The target is an AraC family transcriptional regulator from Shewanella, possibly a single domain of the full protein.

Target sequence: MTSDLDFHLFCPKGALSDLVQGIWSVSRPAEADELHAWLHSDAASGLLINLGAPLGYDEQEVPAGVYLLPVNKQTTRVTLPPGALAVGVRFLPGAGRAWMMERFAFEQGREAITPLTYHAELMALAASLRACRGHRQRLSLTYRWLRANQTLNQPLPRVINEVLQALDRPDADMTAFENGVMSQRQIERYFRRYLEMTPKYYQRLMRARQTLQALKLSPLAPLADIALELGFADQAHMTRELKQLIKITPKRYRQLLTQGAG

Starting nanobody, numbered sequentially along the chain: QVQLVQSGGGLVQAGGSLRLSCAASVRSNLPLDLGWYRQAPGKQRELVADITTSGSTNYADSGKGRFTISRDNAKNTVYLQMNRLKPEDTAVYYCHAESTFMFYQHAWGQGTQVTVSS

All structures and effects on binding described here are computational calls, drawn from predictions of the interface rather than from measurements.

The first step is Y104W, in the binder's CDR3. The tyrosine rests against target M1, H40 and Y253, with backbone hydrogen bonds to target T2 and H40. With Y104W applied, predicted binding to the target is greatly enhanced. The tryptophan keeps H40 and Y253, reaches target L212, I246 and I248, and forms a hydrogen bond between its backbone and that of target W38. The larger indole ring probably fills a hydrophobic recess that the tyrosine left partly empty. This design replaces the starting one as the reference, the best so far, on which further swaps are made and judged.

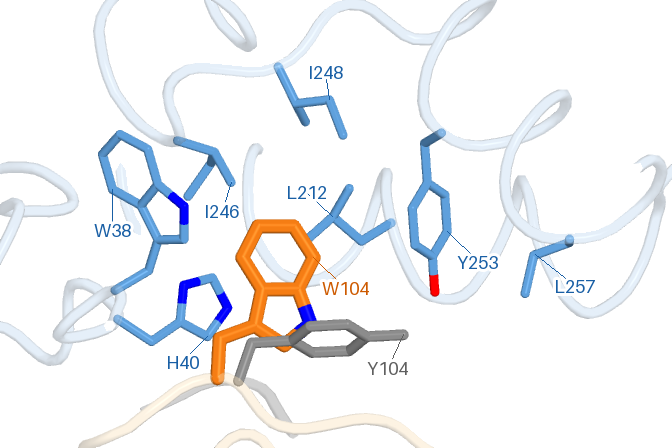
Y104W among target W38, H40, L212, I246, I248, Y253 and L257, with the old side chain gray, the new one orange and target residues blue. Each close-up shows one of several predicted models, with close polar atoms joined by dashes; some don't hold up in repeat predictions, and the text doesn't count them.

T53S removes a methyl group from a CDR2 residue that has no lasting contact with the target. With this swap, the modelled complex seems more loosely bound, and the reference stays. The serine does not engage the target either, so the contacts leave the loss unexplained.

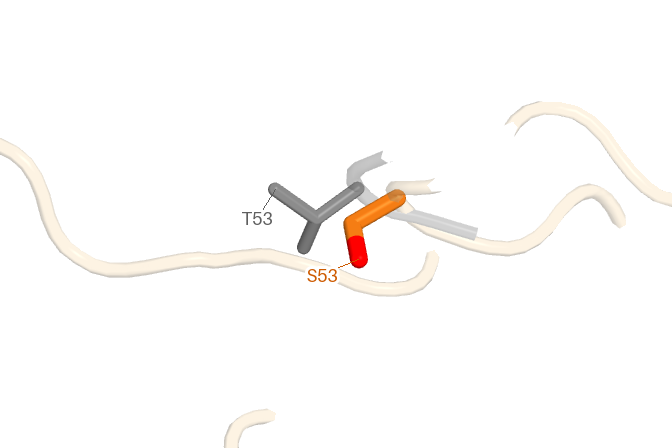
T53S, with no target residue near enough to be drawn.

S54D puts a negative charge on the neighboring CDR2 position, which also lies clear of the target. The predicted consequence is preserved binding. The aspartate finds no steady partner, and a charge that remains in solvent plausibly has little to gain or lose when the complex forms. The swap is not carried forward.

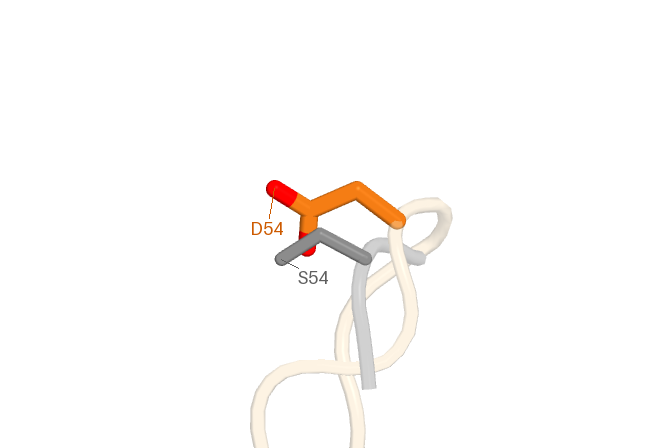
S54D, with no target residue within drawing range.

E98M replaces a CDR3 glutamate that forms a salt bridge with target K216 and a hydrogen bond with target Y253. The computed effect on binding is strongly negative, and the reference is unchanged. Methionine lies against Y253 but reproduces neither polar bond. Binder D50 now pairs with K216, apparently without making up the loss. The likely lesson is that the carboxylate matters here, since it can satisfy a lysine and a tyrosine hydroxyl at once.

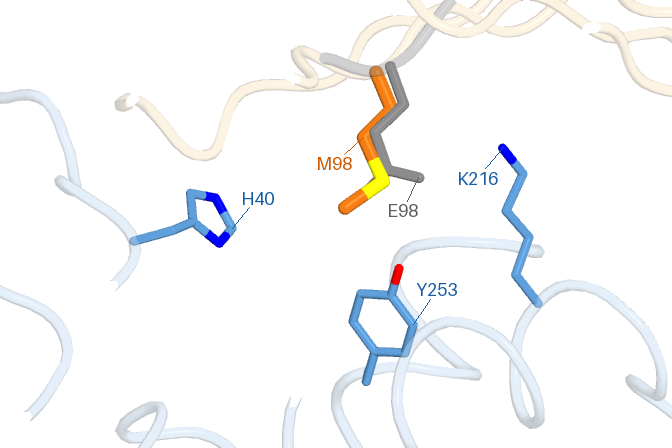
E98M beside target H40, K216 and Y253.

L30F enlarges a CDR1 leucine that leans on target F7. For binding to the target, the swap is predicted to be inconsequential, and it is set aside. The phenylalanine touches both F7 and L9 of the target, but binder S28 loses its hold on target H8 and L9, and binder R27 comes near the like-charged target R136. The gains and losses may simply cancel.

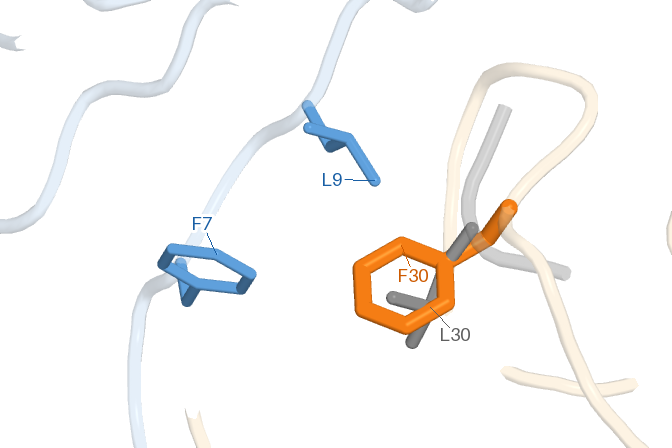
L30F next to target F7 and L9.

The next step combines L30V with N58L. Binder L30 touches target F7, while N58, in CDR2, lies against target L217 and hydrogen-bonds to its backbone. With both applied, predicted binding is reduced, and neither is kept. The valine contacts target F7 and L9, displacing nothing obvious except the contact of binder S28 with L9. The leucine stays on L217 without the hydrogen bond. Because the swaps come together, the loss cannot be assigned to either.

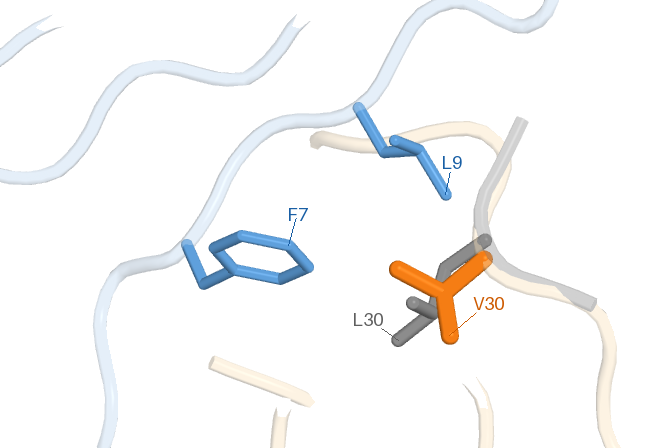
L30V with target F7 and L9.

S28D and F103M are also tried together. Binder S28, in CDR1, sits against target H8 and L9, and the CDR3 ring of F103 nestles among target L5, F7, A37, L39 and V78. With this pair, the modelled complex seems far more loosely bound, so the reference holds. The binder shifts on the target. The aspartate only grazes target H8 and R136, and the methionine leaves the hydrophobic cluster for target W38 and H40. The salt bridge from binder D33 to target K216 also disappears. Vacating the cluster is a plausible cause, though this step cannot separate the two swaps.

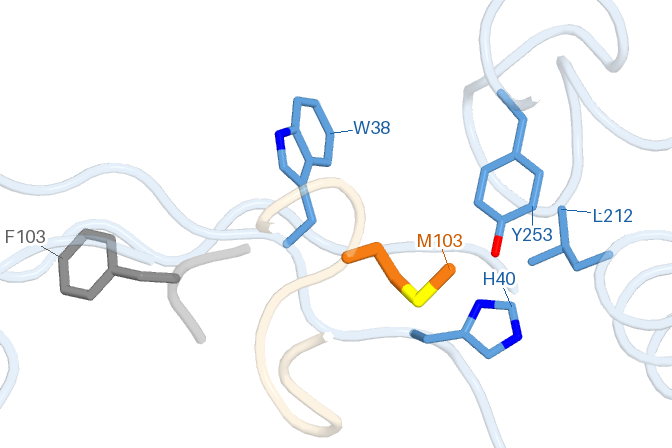
F103M near target W38, H40, L212 and Y253, with the old binder laid onto the new pose.

Q105K changes a CDR3 glutamine that rests on target L5. The predicted consequence is greatly weakened binding, and the swap is dropped. The lysine merely brushes target T2, L5 and L35. Backbone hydrogen bonds vanish elsewhere, between binder Q1 and target L5 and between binder R45 and target T258. A charged side chain may be hard to accommodate beside these leucines, unsettling the way the target's N-terminal segment lies against the binder.

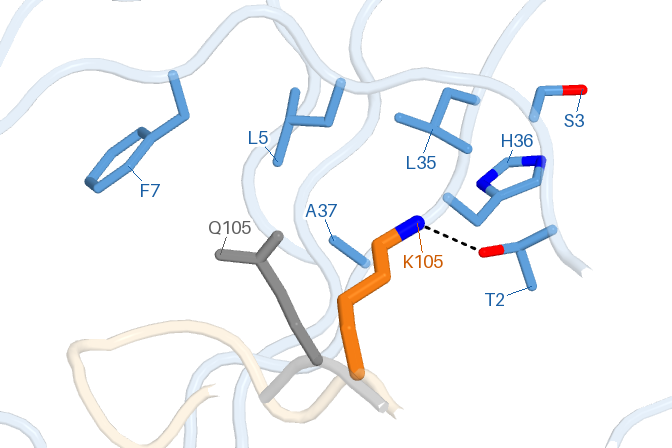
Q105K with target T2, S3, L5, F7, L35, H36 and A37.

F101N exchanges a CDR3 aromatic ring, which lies on target L9 and Q21, for a small polar amide. The computed effect on binding is strongly negative, and the reference stands. The prediction does not settle on a reliable placement for this variant, so its new contacts cannot be described. The broad nonpolar face of the ring may be needed to seat the loop, but that is inferred from the reference structure alone.

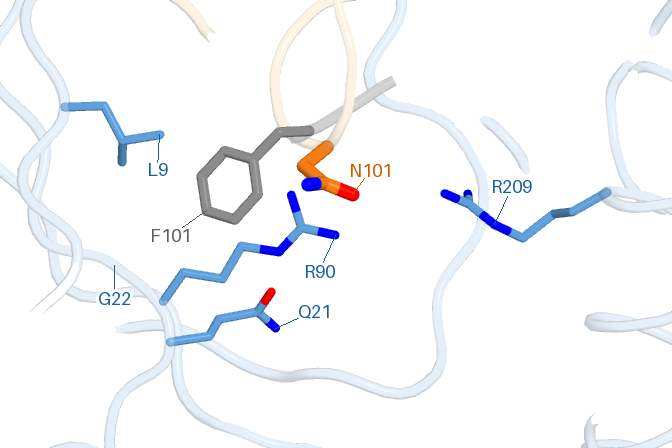
F101N with target L9, Q21, G22, R90 and R209.

E98I returns to the binder glutamate that bonds to target K216 and Y253, this time with a branched hydrocarbon. For binding to the target, the swap is predicted to be very harmful, and it is discarded. Isoleucine touches K216 but cannot balance its charge, and the hydrogen bond to Y253 is gone. Binder D50 again takes up the lysine without rescuing the design. Flexible methionine and stiffer isoleucine both fare badly, which points to the missing carboxylate more than to shape.

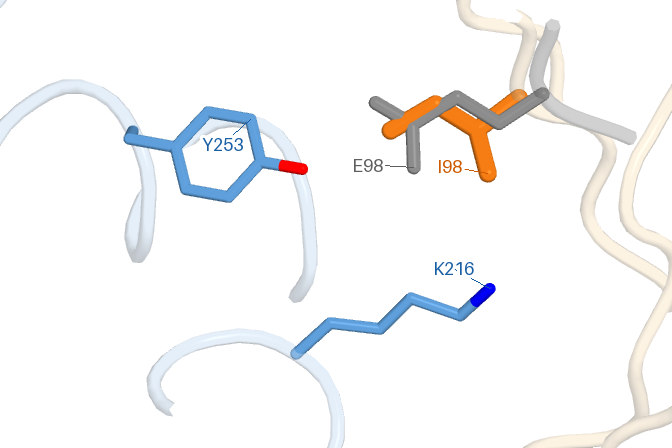
E98I beside target K216 and Y253.

M102V shortens a CDR3 methionine that reaches in among target F7, W24, L39 and R90 while its backbone hydrogen-bonds to that of target H40. With M102V applied, predicted binding is sharply reduced, leaving the reference in place. The binder moves, and the valine makes only a glancing contact with target W38. A short side chain that branches close to the backbone probably cannot reach the space that the long, pliable methionine fills.

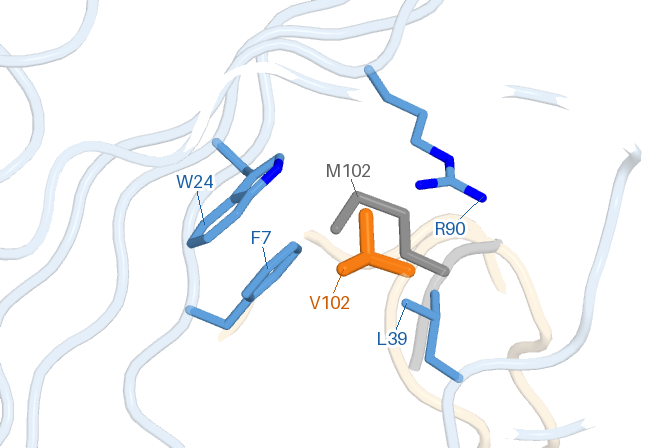
M102V with target F7, W24, L39 and R90.

M102G removes that same side chain altogether from its place among target F7, W24, L39 and R90. With M102G, the modelled complex seems much more loosely bound, and this swap is also left behind. Glycine scarcely meets target W38, L39 and H40, and the backbone bond to H40 is lost. Since glycine has no branch to clash, the simplest reading of both swaps is that the pocket needs filling.

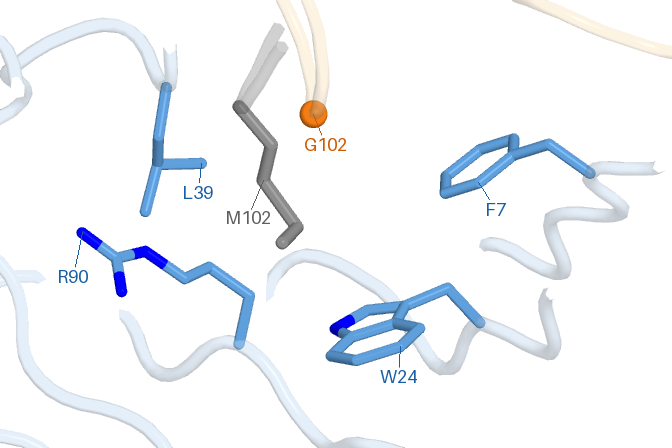
M102G with target F7, W24, L39 and R90.

F103M is now tried alone, replacing the binder ring held by target L5, F7, A37, L39 and V78. The predicted consequence is severely weakened binding, so the reference remains. The binder again changes position, and the methionine ends up against target H40, I246 and Y253. This swap is therefore enough to produce a large loss without S28D. Hydrophobic character alone seems insufficient here, and the cluster probably depends on the flat, rigid bulk of a ring.

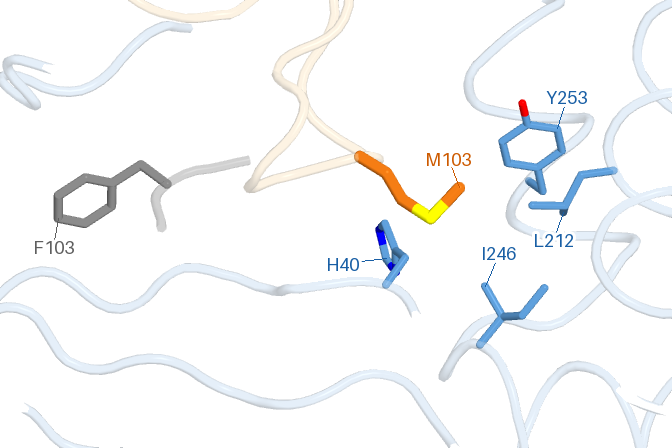
F103M near target H40, L212, I246 and Y253, with the old binder superimposed on the new pose.

D50E lengthens an acidic CDR2 side chain that touches target L217. The computed effect on binding is neutral, and the swap is not retained. The glutamate keeps L217, lies along target K216 and forms a salt bridge with it. That lysine is already paired with binder D33 and E98, so another acid may have little to add.

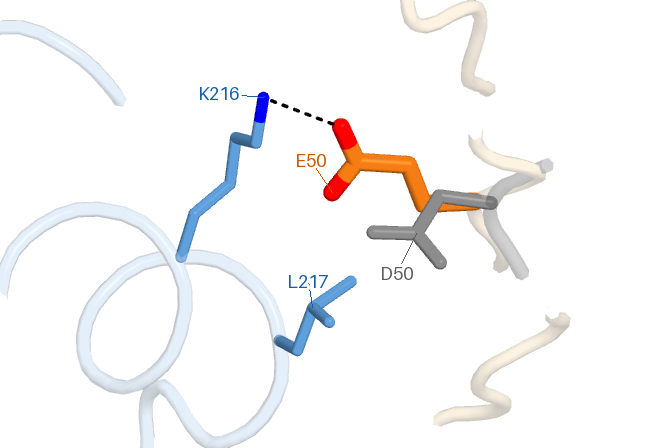
D50E beside target K216 and L217.

T52S and T53S together trim adjacent CDR2 threonines. Binder T52 just grazes target Q213, and T53 has no persistent contact. For binding to the target, the pair is predicted to be beneficial, and it joins Y104W in a new reference. Neither serine makes steady contact with the target, so the contacts do not account for the gain. T53S alone was unfavorable, which suggests that T52S is responsible, either by itself or in combination with its neighbor.

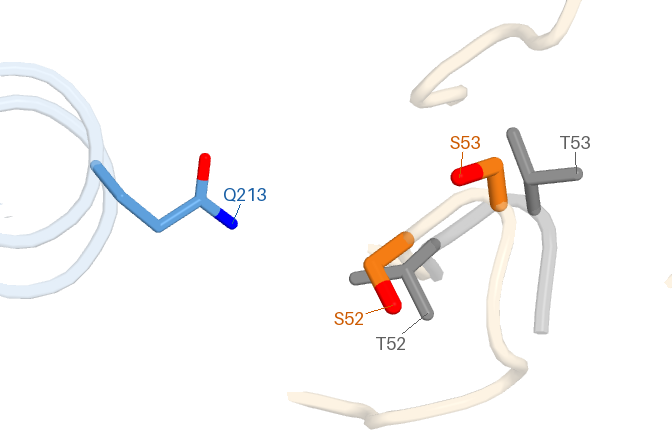
T52S and T53S near target Q213.

N58T alters the CDR2 asparagine that rests on target L217 and hydrogen-bonds to its backbone. With N58T applied, predicted binding is enhanced, and this design becomes the reference. Threonine keeps the contact with L217 and gives up the hydrogen bond, which thus appears dispensable. Its compact, partly nonpolar side chain may suit the leucine surface, although the contacts show no clear gain. The earlier N58L came paired with L30V, so it offers no clean comparison.

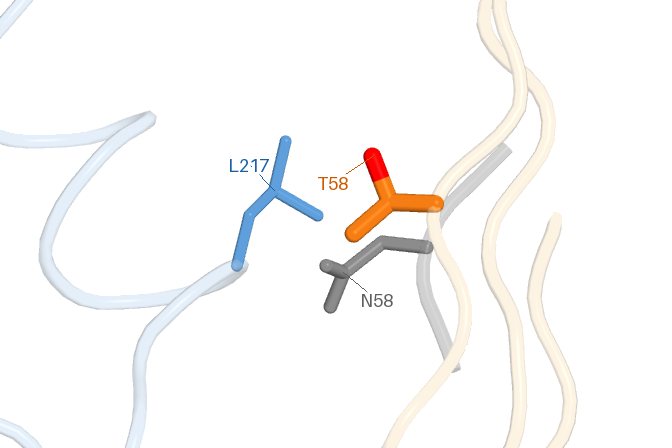
N58T against target L217.

T100R and F103V change two CDR3 positions at once. Binder T100 touches target H40 and hydrogen-bonds to target R209, while F103 occupies the cluster of target L5, F7, A37, L39 and V78. With these swaps, the modelled complex seems far more loosely bound, and both are rejected. The arginine sits close to the positive charge of R209, and the valine abandons the cluster, touching target H40 and bonding through its backbone to target W38. Binder D33 also loses its salt bridge to target K216. Charge repulsion and the loss of the ring could each contribute, in unknown shares.

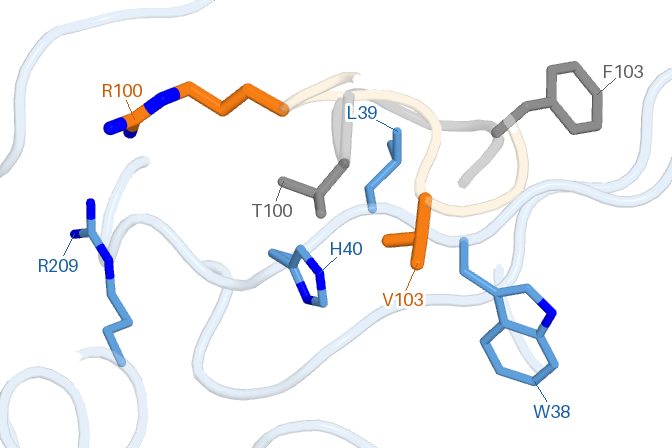
F103V and T100R with target W38, L39, H40 and R209, with the old binder overlaid on the new pose.

The best design overall carries Y104W, T52S, T53S and N58T. It is predicted to bind far better than the starting nanobody, and its interface is modelled with confidence.

Final sequence: QVQLVQSGGGLVQAGGSLRLSCAASVRSNLPLDLGWYRQAPGKQRELVADISSSGSTTYADSGKGRFTISRDNAKNTVYLQMNRLKPEDTAVYYCHAESTFMFWQHAWGQGTQVTVSS

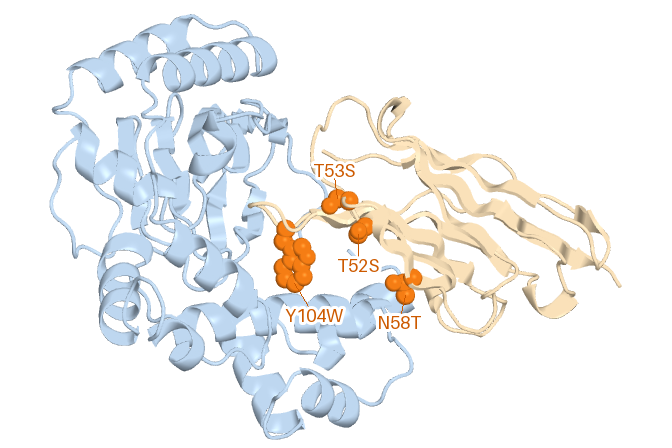
The whole final complex, with the target pale blue, the binder pale orange and the side chains that differ from the start shown as orange spheres.

The predictions favor a binder whose CDR3 presents a run of large hydrophobic side chains, each suited to its own site. They favor phenylalanine at binder position 101 against target L9 and Q21, and a long methionine at 102 among target F7, W24, L39 and R90. Position 103 does best with phenylalanine in the cluster around target L5 and V78, and 104 with tryptophan reaching target L212, I246 and I248. Beside this run, the favored polar residues are binder E98, bonded to target K216 and Y253, and neutral side chains at 100 and 105.

Around this core, binder D33 and D50 also pair with target K216, and framework residues L47, R45 and W108 cover the target near L217 and along its C-terminal end. In CDR2, the predictions prefer threonine at 58 and serines at 52 and 53 together, while the single swaps at binder positions 30, 50 and 54 make little difference. They argue against shrinking the side chains at 101 to 103, replacing the acid at 98 with a hydrophobic residue, and placing lysine at 105. Less certainly, they also disfavor a positive charge facing target R209.